A single phenylalanine lies among glutamates, arginines and aliphatic side chains in the mostly helical binding site on tubulin-specific chaperone A from Helotiales. A 66-residue minibinder was varied against this site, each variant being built on the best design so far, the incumbent. All structures and effects on binding were computed, not measured.

Target: MSFSSRASESPVHCPLRAPISTRHTTIPTRSPRALHRLYSEKSSADGLIESIQDQYAVARDEFEIASEETERQTAYAQADRNAAREELNKLKGMYDEALEGENGEEIQMRVGNRIRELDHAVQALEELAKRGD

Starting binder: NRIEREIERLEQQIEIFEEQLAEVREYDRESGGSELLQQVARLIQRQIARLSYEVAVLQEQLRQQQ

Computed backbone of the complex, before any changes:
């Protein structure tokens, strides 16, 4: 009688099994040999690059938001510019640290220009906002 | 004359923004095309347009004054 018509609404207990794929990887096997899979220095560079690219995406997203808010001259624009600068500084800190490691030249070649571009974009947005009244 | 001084100030601001726009466009070319830099360039261009409109308004006021 009451067929699953509403069951389809209710049973959504969070059958998000689809995204399960990753949680199990967090078993902090951490094993001191967590680097065991990364016994190559090139594998270590790939891990650093991935982390840097993840932070780059965060900083870029903040820049996009700040750029829109600045264009629209909203009350949030300054706060969003500050957030973009904050995430960029975090990114630059990660990058500077990686440059000091044994993979520094590879890291510079793979992500350096991208970071420089974002740095220039944030800086130009800040200068525009300072003079824009 | 106050109107003349304001026009001069705005024209100097426009020059500064035009220089910034050129610099940003140079970086955009060096990168082979960057959406980030193109976004900022558009914002700078719009600011220049706003200031240019203000200059035009003030120039007309100055003409009417004379």
């Amino acid at each position: 009688m009451s067929f699953s018509s509403r069951a389809s609404e209710s049973p959504v207990h969070c059958p998000l099994r689809a995204p399960i794929s990753t949680r199990h990887t967090t078993i902090p096997t951490r094993s001191p040999r967590a680097l065991h899979r990364l016994y190559s220095e090139k594998s270590s560079a790939d891990g650093l690059i991935e982390s840097i690219q993840d932070q780059y995406a965060v900083a870029r997203d903040e820049f996009e938001i700040a750029s829109e808010e600045t264009e629209r001259q909203t009350a949030y624009a300054q706060a969003d510019r500050n957030a973009a600068r904050e995430e960029l500084n975090k990114l630059k800190g990660m990058y500077d640290e990686a440059l000091e490691g044994e993979n520094g030249e590879e890291i510079q070649m793979r992500v350096g220009n991208r970071i420089r571009e974002l740095d220039h974009a944030v800086q130009a947005l800040e200068e525009l906002a300072k003079r824009g009244d | 004359n106050r109107i003349e001084r304001e026009i001069e100030r705005l024209e100097q601001q426009i020059e500064i923004f035009e220089e910034q726009l050129a610099e940003v466009r140079e970086y955009d070319r060096e990168s082979g095309g960057s959406e980030l830099l193109q976004q900022v360039a558009r914002l700078i261009q719009r600011q220049i347009a706003r200031l240019s409109y203000e200059v035009a308004v003030l120039q007309e006021q100055l003409r009417q004054q004379q």

Two binder helices faced the target. Changes always refer to the binder, and the residues contacted belong to the target.

## Variant 1

Gln13Asp with Gln39Arg was predicted to bind better. Position 39, in the second helix, traded a hydrogen bond to the target's Glu64 for packing against Ser67, while position 13, in the first, still only grazed Arg131. Both new charges complemented nearby target charges, a plausible benefit. Both were kept.

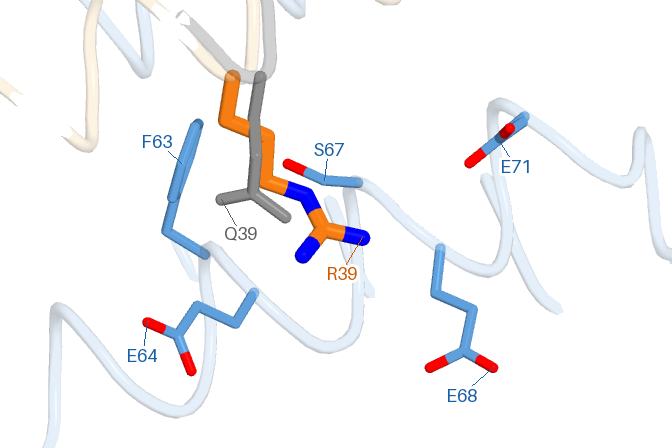
Gln39Arg near the target's Glu64, Ser67 and Glu71, with the old side chain gray, the new orange and target residues blue. Throughout, dashed lines are the polar contacts of just the one model drawn; the text counts only contacts that most of the models share.

## Variant 2

Val24Phe with Leu43Lys scored below the incumbent. Phe24 reached the target's His120 and Ala124. Lys43 formed a salt bridge with Glu71 but gave up leucine's packing on Ser67, Glu71 and Leu128, perhaps a poor exchange.

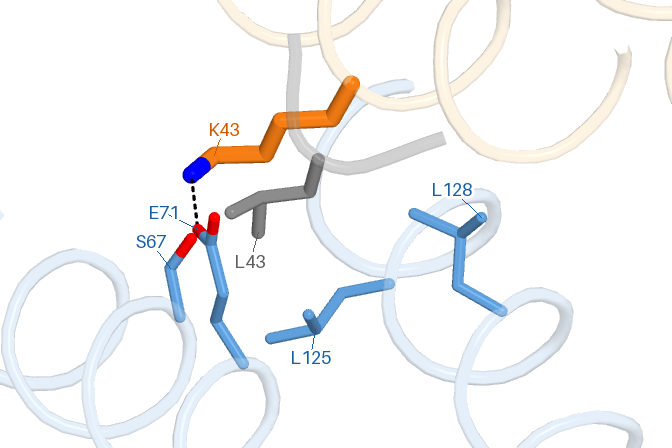
Leu43Lys near the target's Ser67, Glu71 and Leu128.

## Variant 3

Phe17Tyr and Leu36Met improved predicted binding and were carried forward. Tyr17 still lay against the target's Leu128 and Arg131 and added a hydrogen bond to the Gly132 backbone. Flexible Met36 retained Phe63 and Leu118 while reaching Arg60, Glu117 and Ala121. Either change could have helped.

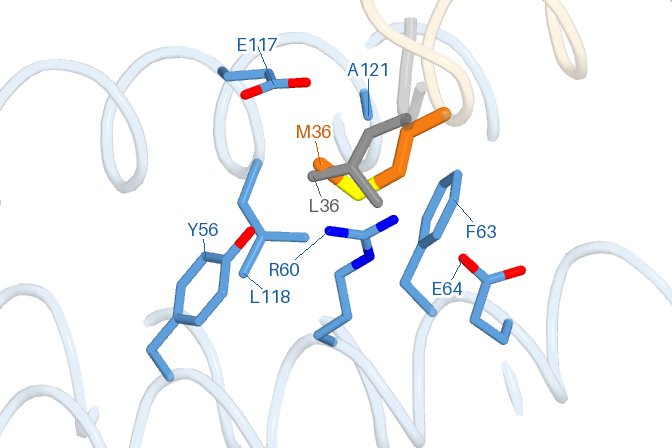
Leu36Met among the target's Arg60, Phe63, Leu118 and Ala121.

## Variant 4

Met36Val with Leu37Tyr was predicted to bind far worse. The binder adopted a different pose, in which Val36 touched the target's Asp54 instead of the Phe63 patch. Tyr37 had no stable partner, whereas leucine had rested on His120 and Ala121. The contacts did not reveal why the binder moved.

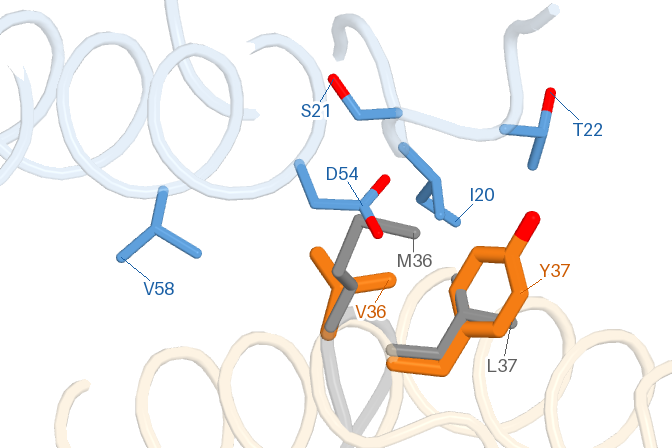
Met36Val and Leu37Tyr near the target's Asp54 and Val58, with the old binder laid onto the new pose.

## Variant 5

Tyr27His, Met36Trp and Gln47Ser together scored far below the incumbent. His27 still met the target's His120, and position 47 remained peripheral. Trp36, possibly too bulky, reached Glu64 but lost Glu117, Leu118 and Ala121. The binder's Arg39 also lost the salt bridges it had by then formed with Glu64 and Glu71.

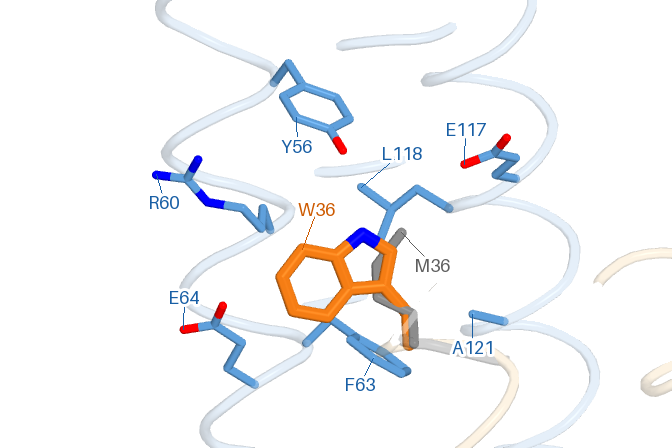
Met36Trp near the target's Arg60, Phe63 and Glu64.

## Variant 6

With Met36Glu and Arg39Gln, predicted binding was far worse. Glu36 kept only Arg60 and Phe63 and brought negative charge close to the target's Glu64. Neutral Gln39 retained Ser67 but neither salt bridge. Both changes probably suited this acidic surface poorly.

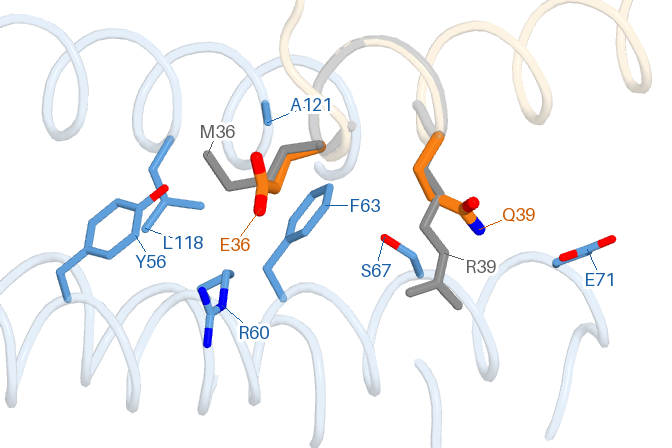
Met36Glu and Arg39Gln near the target's Phe63, Ser67 and Glu71, with the old binder laid onto the new pose.

## Variant 7

Gln47Arg alone scored below the incumbent. Glutamine had only brushed the target's Gln73 and Leu128, whereas arginine packed against Leu128 and Gly132. The binder's Tyr17 lost its hydrogen bond to Gly132, suggesting that the two side chains competed there.

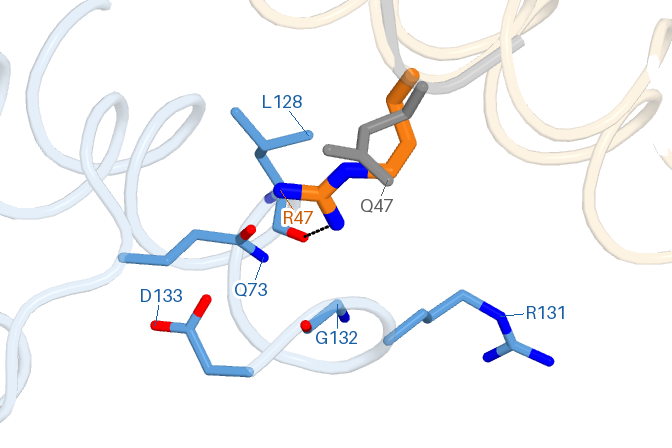
Gln47Arg near the target's Leu128 and Gly132.

## Variant 8

The combination of Tyr17Leu, Gln20Leu and Leu37Tyr was predicted to bind better. Leu17 kept the target's Leu128 and Arg131 without the Gly132 hydrogen bond. Leu20 extended glutamine's contact with Glu127 to nonpolar Ala124 and Leu128. Tyr37, in contrast to variant 4, held leucine's contacts, added Glu117 and hydrogen-bonded to His120. All three entered the incumbent, their separate contributions unknown.

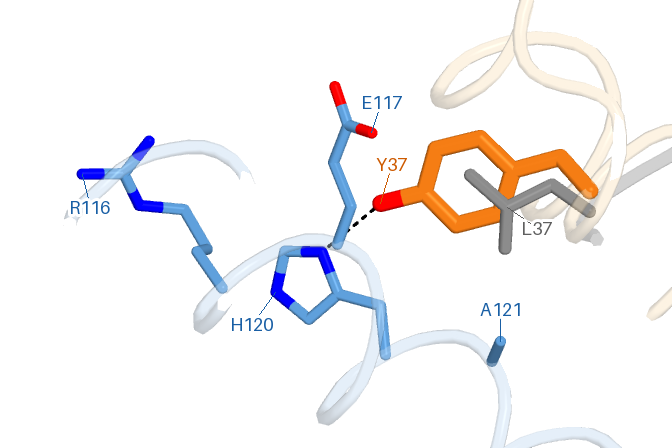
Leu37Tyr beside the target's Glu117, His120 and Ala121.

## Variant 9

Arg39Lys with Gln47Tyr scored below the incumbent. Lysine preserved the salt bridge to the target's Glu64 but lost Ser67, and Tyr47 added a hydrogen bond to the Thr70 backbone. Meanwhile the binder's Tyr37 and Val40 slipped off Ala121 and Ala124, respectively, which may have outweighed the new bond.

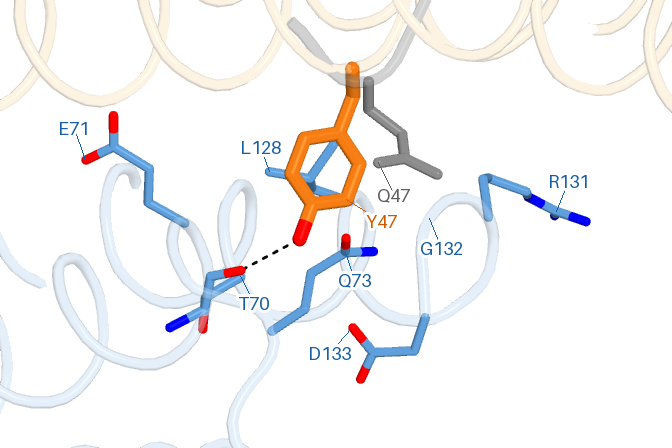
Gln47Tyr near the target's Thr70, Leu128 and Gly132.

## Variant 10

Arg46His with Arg50Tyr left predicted binding about the same and was not retained. Arg46 had formed a salt bridge with the target's Glu71, and Arg50 had skimmed Gln73. Neither replacement made lasting contact, so that bridge appeared dispensable.

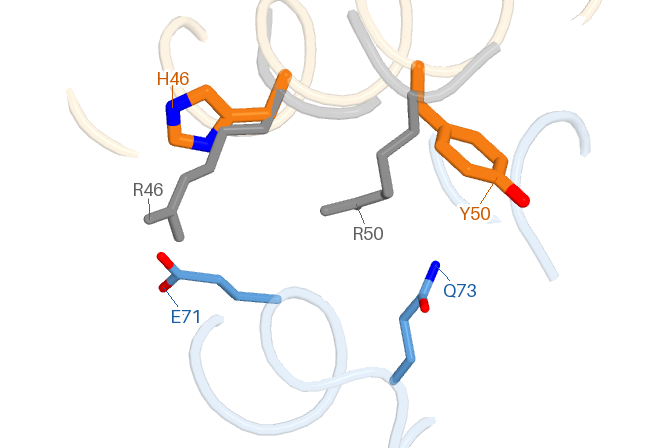
Arg46His and Arg50Tyr near the target's Glu71 and Gln73.

## Variant 11

Leu17Val with Leu43Ser was predicted to bind worse. Val17 kept the target's Arg131 but lost Leu128, and Ser43 scarcely reached Ser67, Glu71 or Leu128. Shortening both side chains probably left Leu128 poorly covered.

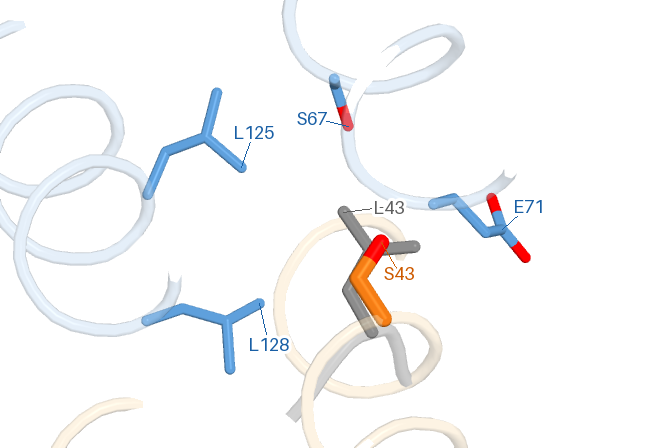
Leu43Ser near the target's Ser67, Glu71 and Leu128.

## Variant 12

Gln47Arg, tried on the newer incumbent, scored about level with it and was not kept. Arginine stayed on the target's Leu128 and exchanged Gly132 packing for a hydrogen bond to the Arg131 backbone. With leucine at binder position 17, there was no tyrosine hydrogen bond to lose, which may explain the difference from variant 7.

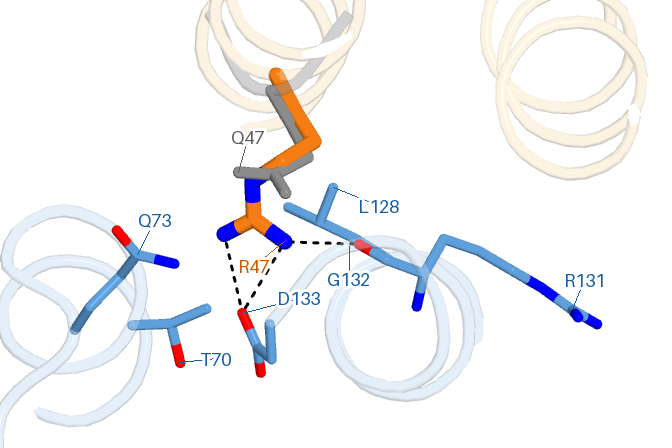
Gln47Arg near the target's Leu128, Arg131 and Gly132.

## Variant 13

Ile16Leu with Leu20Phe scored far below the incumbent. Position 16 still met the target's Arg131. Phe20 retained Ala124 and Glu127 but lost Leu128, and the binder's Tyr37 lost Ala121. The rigid ring may have fitted badly, though these modest losses hardly explained so large a drop.

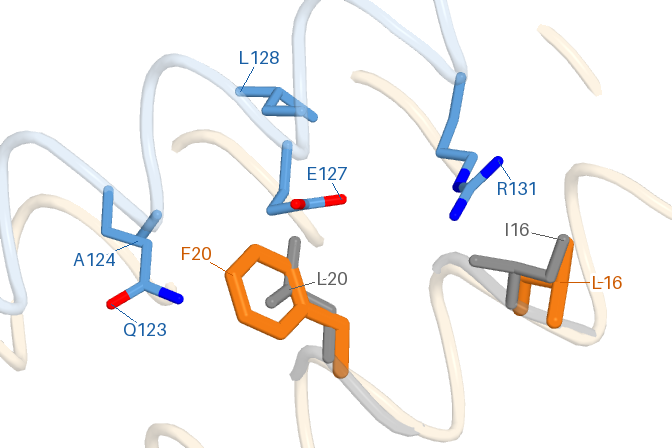
Leu20Phe and Ile16Leu near the target's Ala124, Glu127 and Arg131.

## Variant 14

Ser34Leu with Gln47Met made little difference to predicted binding, and the incumbent stood. Leu34, in the loop between the helices, made fuller contact with the target's Glu117, a charged partner with little to offer leucine. Met47 simply reproduced glutamine's packing on Leu128 and Gly132.

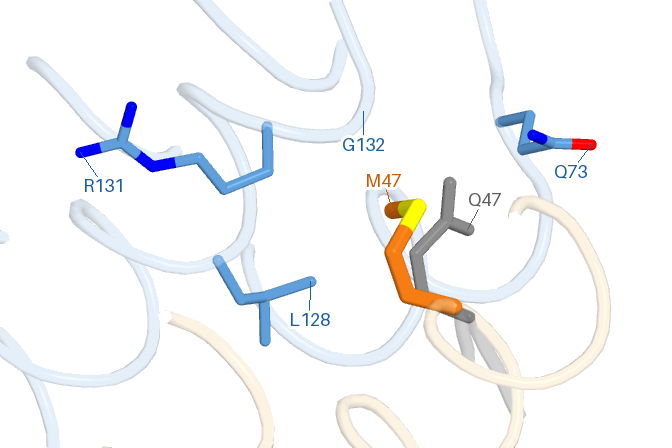
Gln47Met beside the target's Leu128 and Gly132.

## Variant 15

Met36Val alone scored above the incumbent and was kept. Valine retained all of methionine's target partners, perhaps with less flexibility to lose on binding. The binder's Ser34 gained a hydrogen bond to Glu117, and its Val40 shifted from Phe63 to Leu125, although Tyr37 lost Ala121. Val36 and Tyr37 had scored far worse together in variant 4, so their effect apparently depended on positions 17 and 20, which had since changed.

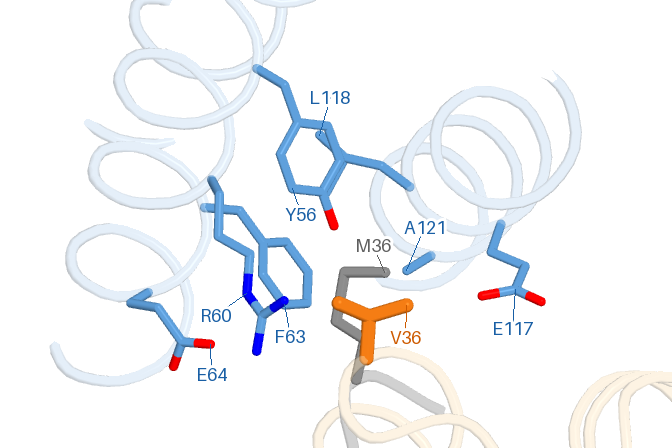
Met36Val among the target's Arg60, Phe63, Leu118 and Ala121.

## Variant 16

Leu20Arg with Gln47Met was predicted to bind worse. Despite its complementary charge, Arg20 only grazed the target's Glu127 and lost Ala124. Met47 gained Gly132 packing but lacked the hydrogen bond glutamine now made to the Arg131 backbone. Since Met47 had seemed tolerated earlier, Arg20 was the likelier cause.

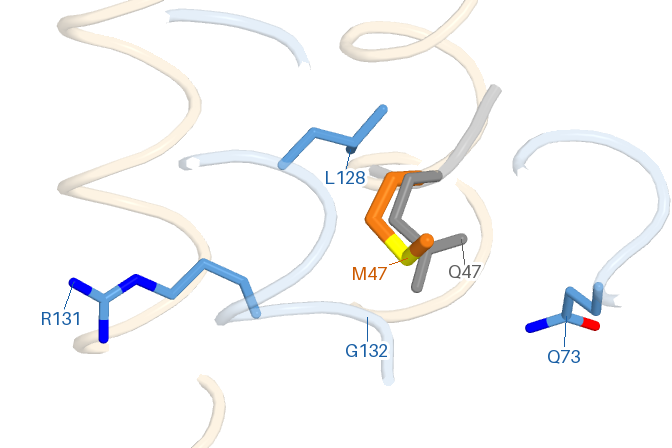
Gln47Met near the target's Leu128, Arg131 and Gly132.

## What the predictions favored

Variant 15 was the best overall, predicted with a confident interface to bind far better than the start. It carried Gln13Asp, Phe17Leu, Gln20Leu, Leu36Val, Leu37Tyr and Gln39Arg.

Final binder: NRIEREIERLEQDIEILEELLAEVREYDRESGGSEVYQRVARLIQRQIARLSYEVAVLQEQLRQQQ

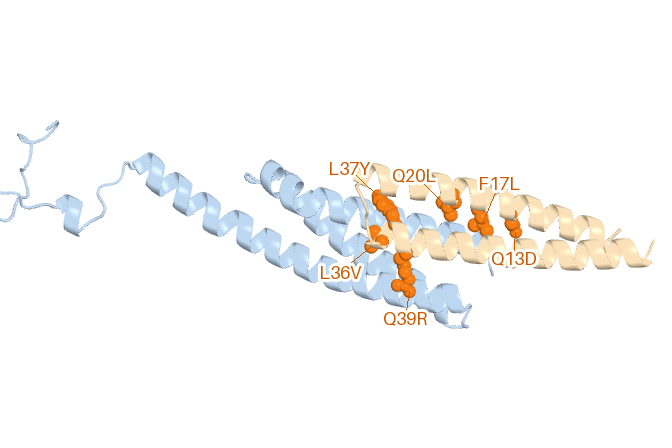
The final complex, with the target pale blue, the binder pale orange and side chains differing from the start as orange spheres.

The predictions favored an aliphatic center: valine at binder position 36 against the target's Phe63 and Leu118, and leucines at 17, 20 and 43, alongside Val40 and Ile44, covering Ala124 and Leu128. Around it, the favored binder placed Tyr37 against His120, Arg39 against Glu64 and Asp13 against Arg131. Binder positions 46 and 50 appeared tolerant, and no replacement for Gln47 brought a gain.

Although mostly tested in combination, the features to avoid were tryptophan or glutamate at binder position 36, phenylalanine or arginine at 20, lysine or serine at 43, and loss of arginine at 39. A new polar bond seemed a poor trade for lost nonpolar packing.